# Designing an antibody against the NotE carrier domain

An arginine stands out on one face of the carrier domain of NotE, a nonribosomal peptide synthetase from Aspergillus, right beside a run of hydrophobic residues. This is where our antibody Fv sits. All structures and binding outcomes here are computed predictions, not laboratory measurements.

Target: PPTTATEHALQQLYADVLELPIMRISMEDSFVRLGGDSIMAVRLVGAARQAGLVLDIRDVLGTARLEEQARKATPVS

Starting antibody: VH: EVQLVQSGAEVKKPGESLKISCKGSGYDFTKGESGWVRQMPGKGLEWMGDIIPRSGITYYSEKFKVQVTISADKSISTAYLQWSSLKASDTAMYYCARYGGKSKNALSYWGQGTLVTVSS VL: DIVMTQTPLSLSVTPGQPASISCRSSQSLLHFNGINLLHWYLQKPGQSPQLLIYEASNRYEGVPDRFSGSGSGTDFTLKISRVEAEDVGVYYCMQNRPDPITFGQGTKVEIK

Modelled complex:
């Protein structure tokens, strides 16, 4: 389960973009493993930015788990 | 409009194989998750499992994990529920269902059901 | 597995009178984001289940306002303020907080 506000926010963003129920999104999942593609990744990065978080799209399209992405996320200045 | 249309009723004998289908329309089938729910005659609803069509990842109830196979064919927007060897106890109504919409975490859309009867 | 227990299992109601159905879960259904992952369905005779209430208290589109849901954590209630003939059927609660997804046993509502 999410343990930080950032993990919580990212879990919700994953669920919204992937159109999956929230309980399908674990901290050990990667965006691509759950079926995300490059178009969806752009949407995730954009939605995250609107929620105040900067994500690295290379991590989103790679093997980085949600927990790792949350840890690496930086606030929008 | 989201619609889930299931294949027709089946009458089978024990030991036969069967593959029933659920065709989705009115949404991007490759997004989201499709699921199957069993209802034995006169009984309640039982979740069997789900599939994420884009990734192929399946989630099974432990009760059904070795008894059925869930699959999807993205090219025709269709999910499947499959038995390799039917038993009389498989006699039931089978529904496909999908999460979605403003109801987010709920199974908002349901097929009409496929009645499967297994008898000698 | 989370066990979902509905009470009563059968309910016979005079038309126009209220009805109340309880659903208790063996574990909390309150998700970290503050949402209760508990949903109510009605299966009318001969029909597929239809969603009535999602996330404990939100009426699904097209559902009459005589239906309401309440509760949090482990105790949830579906209320029908005035039962009508079209409300006959079996009501189920469902949770999808963790796998496996589980339903309550159902509550059959009849008109007496």
């Amino acid at each position: 389960p999410p343990t930080t506000a950032t993990e919580h926010a990212l879990q919700q963003l994953y669920a919204d973009v992937l159109e999956l129920p929230i309980m399908r999104i674990s901290m050990e999942d990667s965006f691509v493993r759950l079926g995300g593609d490059s178009i969806m990744a752009v949407r995730l990065v954009g939605a995250a930015r609107q929620a105040g978080l900067v994500l690295d799209i290379r991590d989103v399209l790679g093997t980085a788990r949600l927990e790792e992405q949350a840890r690496k996320a930086t606030p929008v200045s | 409009e989201v619609q889930l249309v299931q294949s027709g009723a089946e009458v089978k004998k024990p030991g036969e194989s069967l593959k029933i289908s659920c065709k989705g329309s009115g949404y991007d089938f490759t997004k989201g998750e499709s699921g199957w729910v069993r209802q034995m005659p006169g009984k309640g609803l039982e979740w069997m499992g789900d599939i994420i069509p884009r990734s192929g990842i399946t989630y099974y109830s432990e009760k059904f994990k070795v008894q059925v196979t869930i699959s999807a064919d993205k090219s025709i927007s269709t999910a499947y529920l499959q038995w390799s060897s039917l038993k009389a106890s498989d006699t039931a109504m089978y529904y496909c269902a999908r999460y979605g919409g403003k109801s987010k975490n709920a199974l908002s859309y349901w097929g009409q059901g496929t009645l499967v009867t297994v008898s000698s | 597995d989370i066990v979902m227990t509905q009470t009563p299992l059968s309910l016979s109601v005079t038309p126009g009178q209220p009805a109340s159905i309880s659903c208790r879960s063996s574990q909390s259904l309150l998700h970290f984001n503050g949402i209760n992952l508990l949903h109510w369905y009605l299966q009318k005779p001969g029909q597929s289940p239809q969603l009535l209430i999602y996330e404990a208290s939100n009426r699904y589109e097209g559902v009459p306002d005589r239906f309401s849901g309440s509760g949090s954590g482990t105790d949830f209630t579906l209320k029908i303020s005035r039962v009508e003939a079209e409300d006959v059927g079996v009501y189920y609660c469902m949770q999808n907080r963790p796998d496996p997804i589980t339903f309550g046993q159902g509550t059959k509502v009849e008109i007496k």

Numbering is sequential along each chain, not by an antibody scheme. Antibody residues are marked heavy or light, and all others belong to the target. At the start, that arginine, Arg24, forms salt bridges with heavy Glu33, heavy Asp50 and light Asp99. Each round mutates the current lead, the best design so far.

Round 1. Heavy K31R, light N96T and light R97L come out ahead in the prediction and become the current lead. Heavy Arg31 keeps the lysine's contacts, adding a salt bridge to Glu19 and a hydrogen bond to the Val17 backbone, plausibly through its broader charged tip. Light Thr96 settles against Met23, which light position 97 only grazes before and after. The credit cannot be divided.

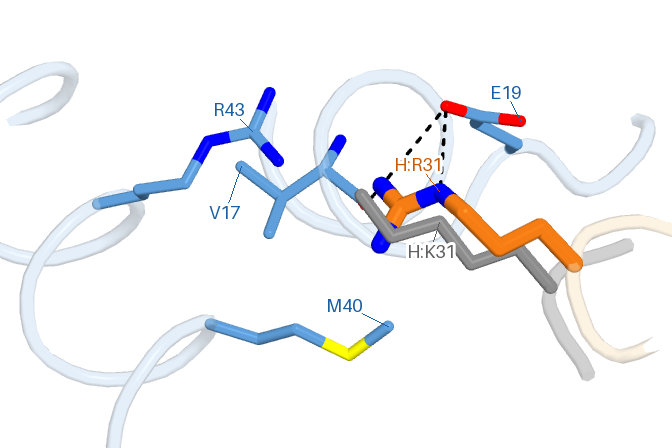
Heavy K31R near Val17, Glu19 and Met40, with the old side chain gray, the new one orange and target residues blue. Each close-up shows one of several predicted models, with close polar atoms joined by dashes; the discussion ignores those that don't recur across predictions.

Round 2. Heavy E33S with light F32W is predicted to bind better, and both are carried forward. The serine gives up a salt bridge to Arg24, which still has its aspartate partners. Light Trp32 rests on His8 as the phenylalanine did, and adds a hydrogen bond to Gln11 that a phenyl ring cannot offer.

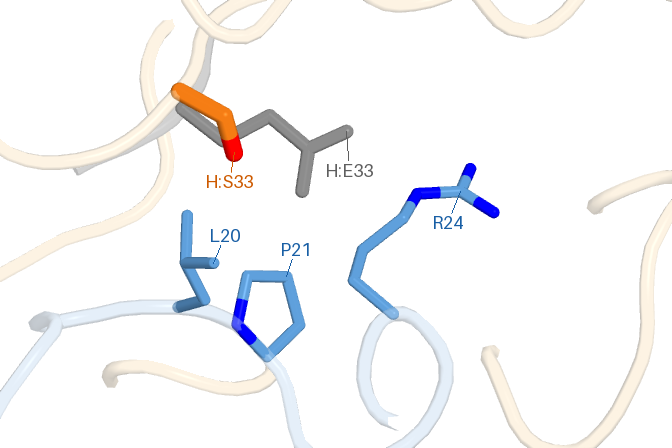
Heavy E33S beside Leu20, Pro21 and Arg24.

Round 3. Heavy S33Y, S55F and K104Y fall far behind in the prediction. The antibody cannot be placed reliably, so its new contacts are unknown. Aromatic rings may crowd the spaces the serines occupied, and tyrosine cannot reproduce the salt bridge from heavy Lys104 to Asp16.

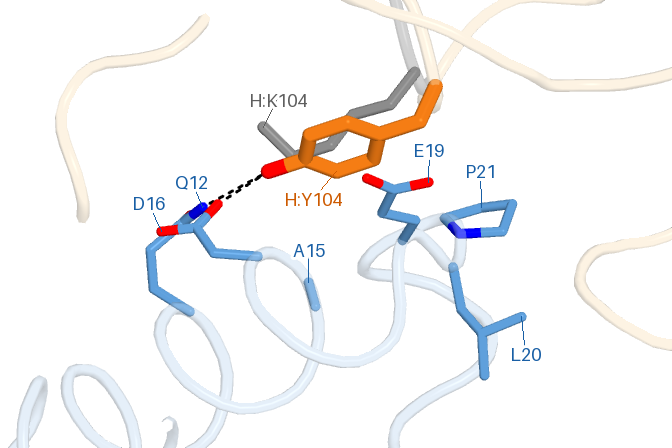
Heavy K104Y with Ala15, Asp16 and Glu19.

Round 4. Heavy Y99W plus light L37I is expected to reduce affinity. The tryptophan covers Pro21 as the tyrosine did, while light Ile37 loses the leucine's faint touch on Ile22. Light Trp32 also loses its bond to Gln11, but other contacts form, leaving the cause unclear.

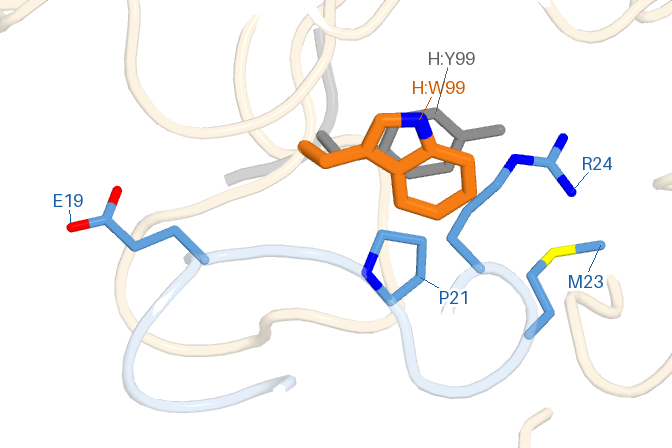
Heavy Y99W next to Pro21 and Met23.

Round 5. Heavy R54N, heavy Y59W and light L97V leave predicted binding about the same, and the current lead stays. Heavy Asn54 keeps the hydrogen bond to the Gly35 backbone but loses the Asp37 salt bridge. Heavy Trp59 still lies against Arg24, and light Val97 remains marginal. New hydrogen bonds to the Leu18 and Arg33 backbones may compensate.

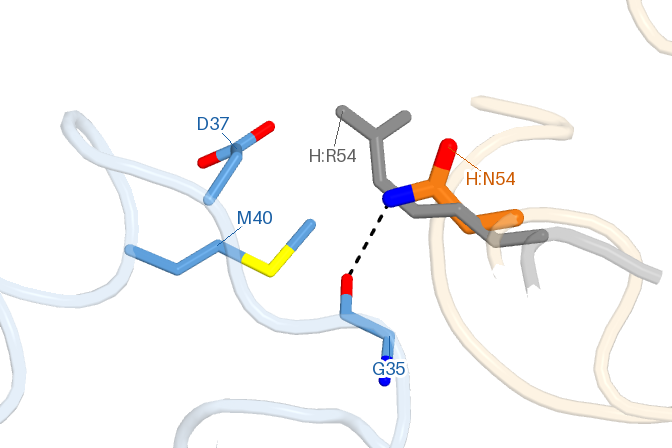
Heavy R54N with Gly35, Asp37 and Met40.

Round 6. With heavy S55L and R98K, the antibody is predicted to bind far worse. Heavy Leu55 reaches Leu34, but nearby heavy Ile57 loses Arg33 and heavy Arg54 fits less closely against Asp37, suggesting that the added bulk displaces the loop. Heavy position 98 only skims Glu19 either way, though it could matter structurally.

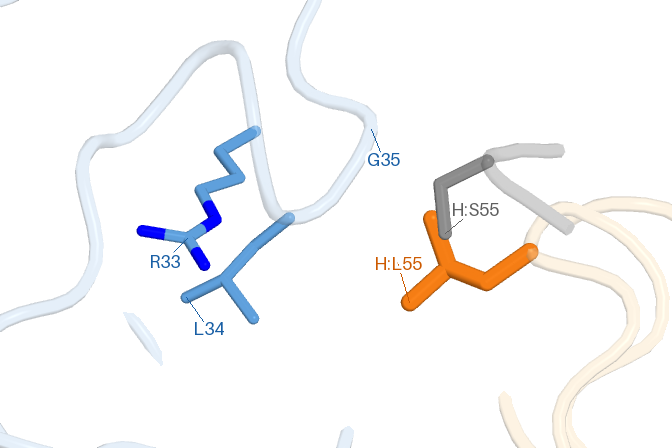
Heavy S55L beside Arg33, Leu34 and Gly35.

Round 7. Light H31L and W32Q come out behind in the prediction. The new side chains still meet Ile22 and His8 respectively, but the hydrogen bond to Gln11 disappears, as does the one from light Asn33 to Gln12. Shape alone may not be enough along this polar stretch of helix.

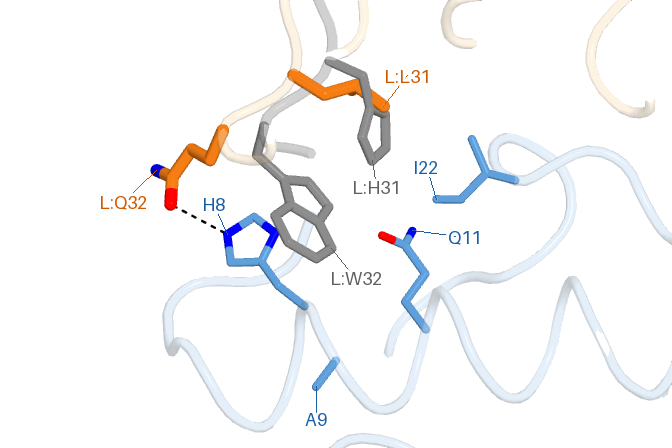
Light H31L and W32Q with His8, Gln11 and Ile22.

Round 8. Light W32S and L97S finish about level in the prediction and are not kept. Light Ser32 replaces the tryptophan's contacts with a hydrogen bond to His8, while light position 97 still hardly reaches Met23. Apparently neither the large ring nor its bond to Gln11 is indispensable.

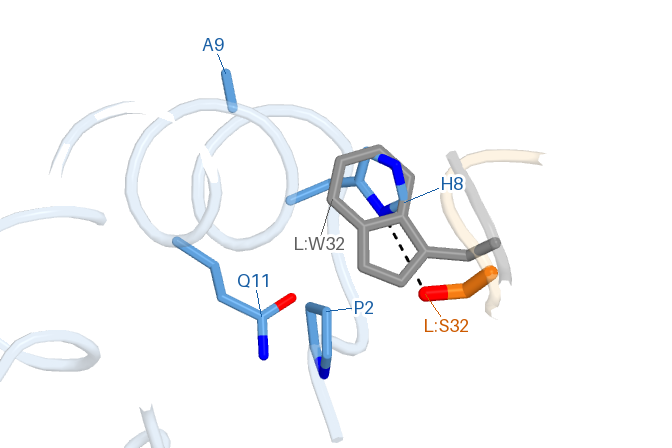
Light W32S near His8 and Gln11.

Round 9. Heavy G32T, heavy K104A and light T96E are expected to reduce affinity sharply. The alanine loses the Asp16 salt bridge, and light Glu96 presses a charged side chain against hydrophobic Met23. Heavy Thr32 adds little contact, and its neighbor, heavy Arg31, loses the Val17 backbone. Any of these could contribute.

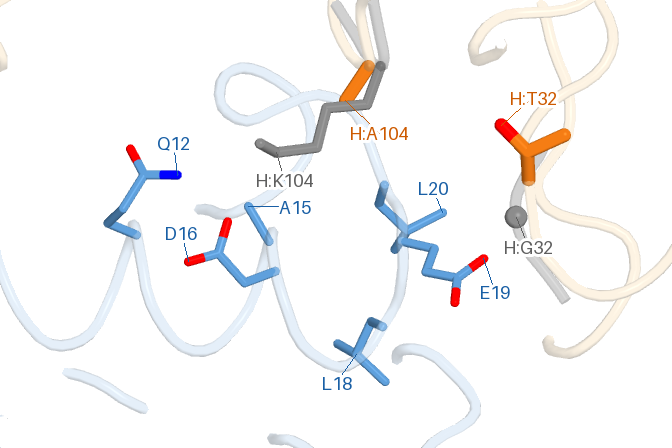
Heavy K104A and G32T with Asp16, Leu18 and Glu19.

Round 10. Predicted binding is far worse with heavy D50W, R54N and Y99I. Heavy Trp50 contacts Pro21, Met23 and Arg24 but forfeits the aspartate's salt bridge, while heavy Ile99 stays on Pro21. Heavy Asn54 again loses Asp37, a change tolerated in round 5. That makes the missing charge beside Arg24 a likelier, though unproven, cause.

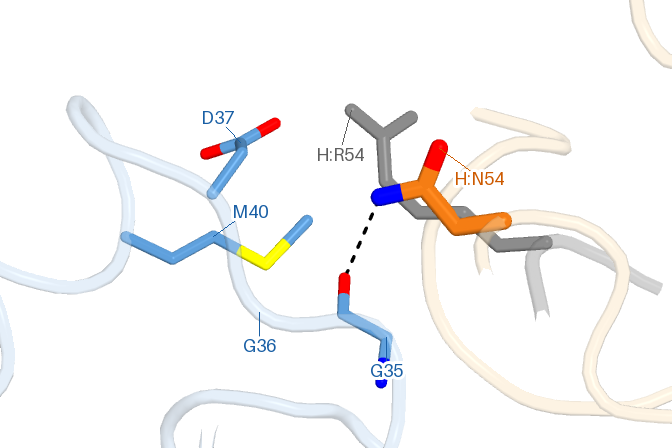
Heavy R54N beside Gly35, Gly36 and Asp37.

Round 11. Heavy Y59N and light N33I land far behind in the prediction. Heavy Asn59 still touches Arg24, but has no aromatic face to offer it. Light Ile33 trades the Gln12 hydrogen bond for contact with Ile22, and the bonds to Val17 and Gln11 also vanish. The hydrophobic gain seems poor compensation.

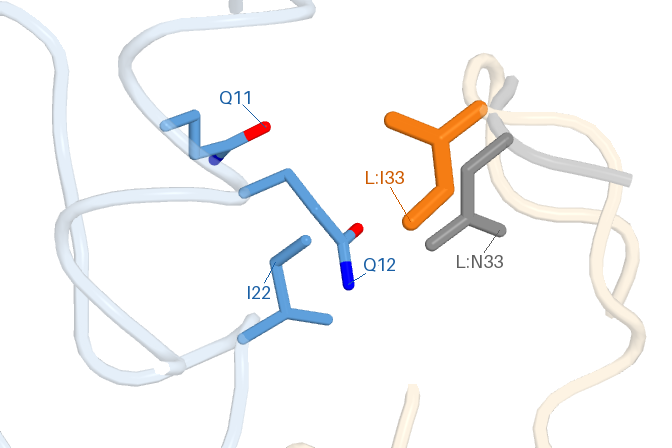
Light N33I with Gln11, Gln12 and Ile22.

Round 12. The pair heavy K104V and N105L is predicted to bind much worse. The valine makes no lasting contact where lysine paired with Asp16. The leucine leans on Pro21 and Ile22 but cannot make the asparagine's hydrogen bond to the Ile22 backbone. This loop appears to need its polar groups.

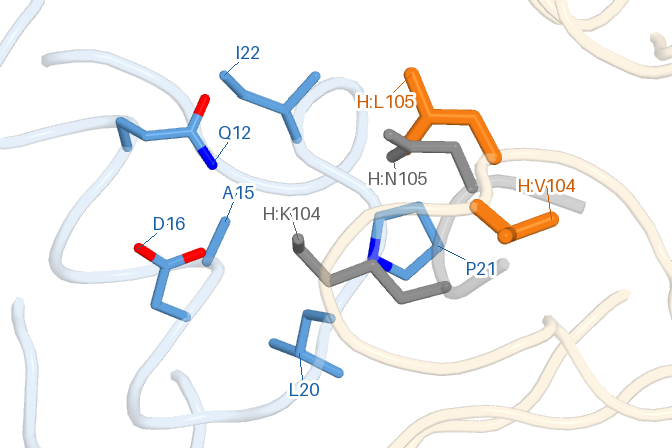
Heavy K104V and N105L near Asp16, Pro21 and Ile22.

Round 13. Heavy Y59F with light D99S is expected to reduce affinity. Phenylalanine preserves the contact with Arg24, whereas serine abandons the salt bridge to it. The lost negative charge is the simpler explanation, although the tyrosine hydroxyl is not tested separately.

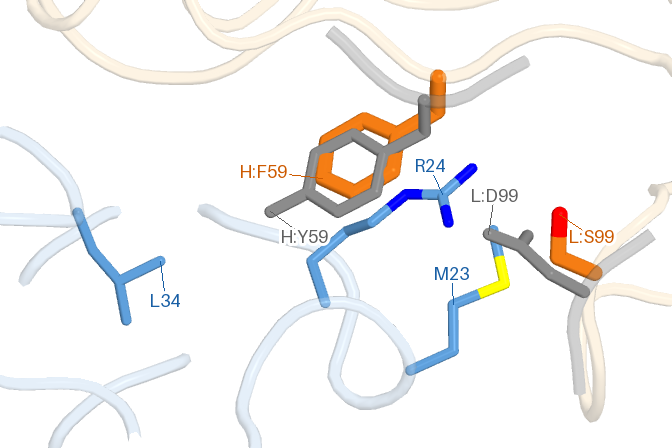
Heavy Y59F and light D99S around Met23 and Arg24.

Round 14. Heavy S55A and G100A are expected to enhance affinity, and both join the current lead. Heavy Ala55 nestles against Leu34, a hydrophobic partner the serine only brushed. Heavy Ala100, like the glycine, has no steady contact but may stiffen its loop. Elsewhere, heavy Lys104 gains contact with Glu19 and Leu20, and heavy Asp50 fits closer against Arg24.

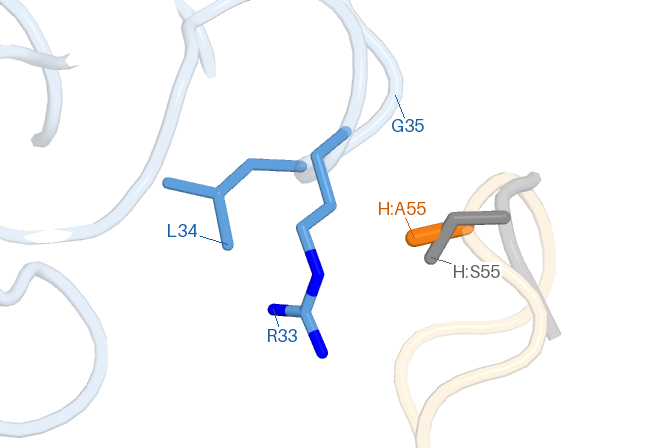
Heavy S55A beside Arg33, Leu34 and Gly35.

Round 15. Heavy S33R and light W32N come out far behind in the prediction. Unlike the small serine, heavy Arg33 puts a positive charge against Arg24, and heavy Asp50 loses its close fit there. Light Asn32 hydrogen-bonds to His8 instead of Gln11, much like the serine tolerated in round 8, so repulsion is the stronger suspect.

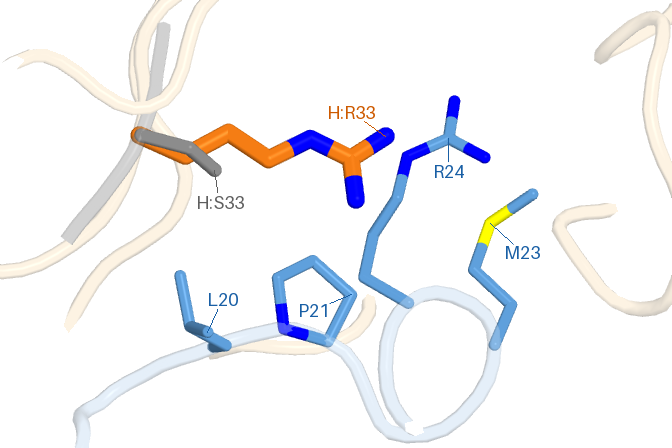
Heavy S33R with Pro21 and Arg24.

The best design is the lead from round 14, predicted to bind far better than the start, with a confidently modelled interface. It carries heavy K31R, E33S, S55A and G100A, and light F32W, N96T and R97L.

Final antibody: VH: EVQLVQSGAEVKKPGESLKISCKGSGYDFTRGSSGWVRQMPGKGLEWMGDIIPRAGITYYSEKFKVQVTISADKSISTAYLQWSSLKASDTAMYYCARYAGKSKNALSYWGQGTLVTVSS VL: DIVMTQTPLSLSVTPGQPASISCRSSQSLLHWNGINLLHWYLQKPGQSPQLLIYEASNRYEGVPDRFSGSGSGTDFTLKISRVEAEDVGVYYCMQTLPDPITFGQGTKVEIK

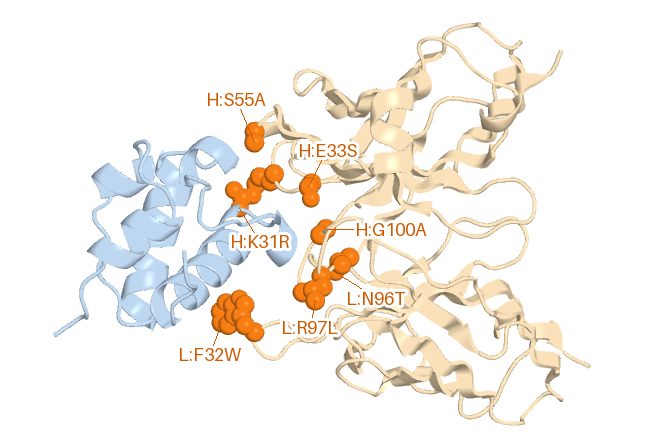
The final complex, with the target pale blue, the antibody pale orange and side chains that differ from the start as orange spheres.

What does this target want? The mutations come in groups, so the lessons for single positions are inferences. Above all, the predictions favor matched charges: aspartates at heavy 50 and light 99 around Arg24, lysine at heavy 104 for Asp16, and arginine at heavy 31 for Glu19. The salt bridge from heavy Arg54 to Asp37 looks more negotiable.

They also favor an aromatic ring at heavy 59 against Arg24, tyrosine at heavy 99 over Pro21, and asparagines at heavy 105 and light 33 for hydrogen bonds to the Ile22 backbone and Gln12. Small side chains suit heavy 33 and 55, while light 32 and 97 allow some variety. The things to avoid are bulk at those small positions, positive charge beside Arg24, and swapping a well-placed polar group for extra hydrophobic contact.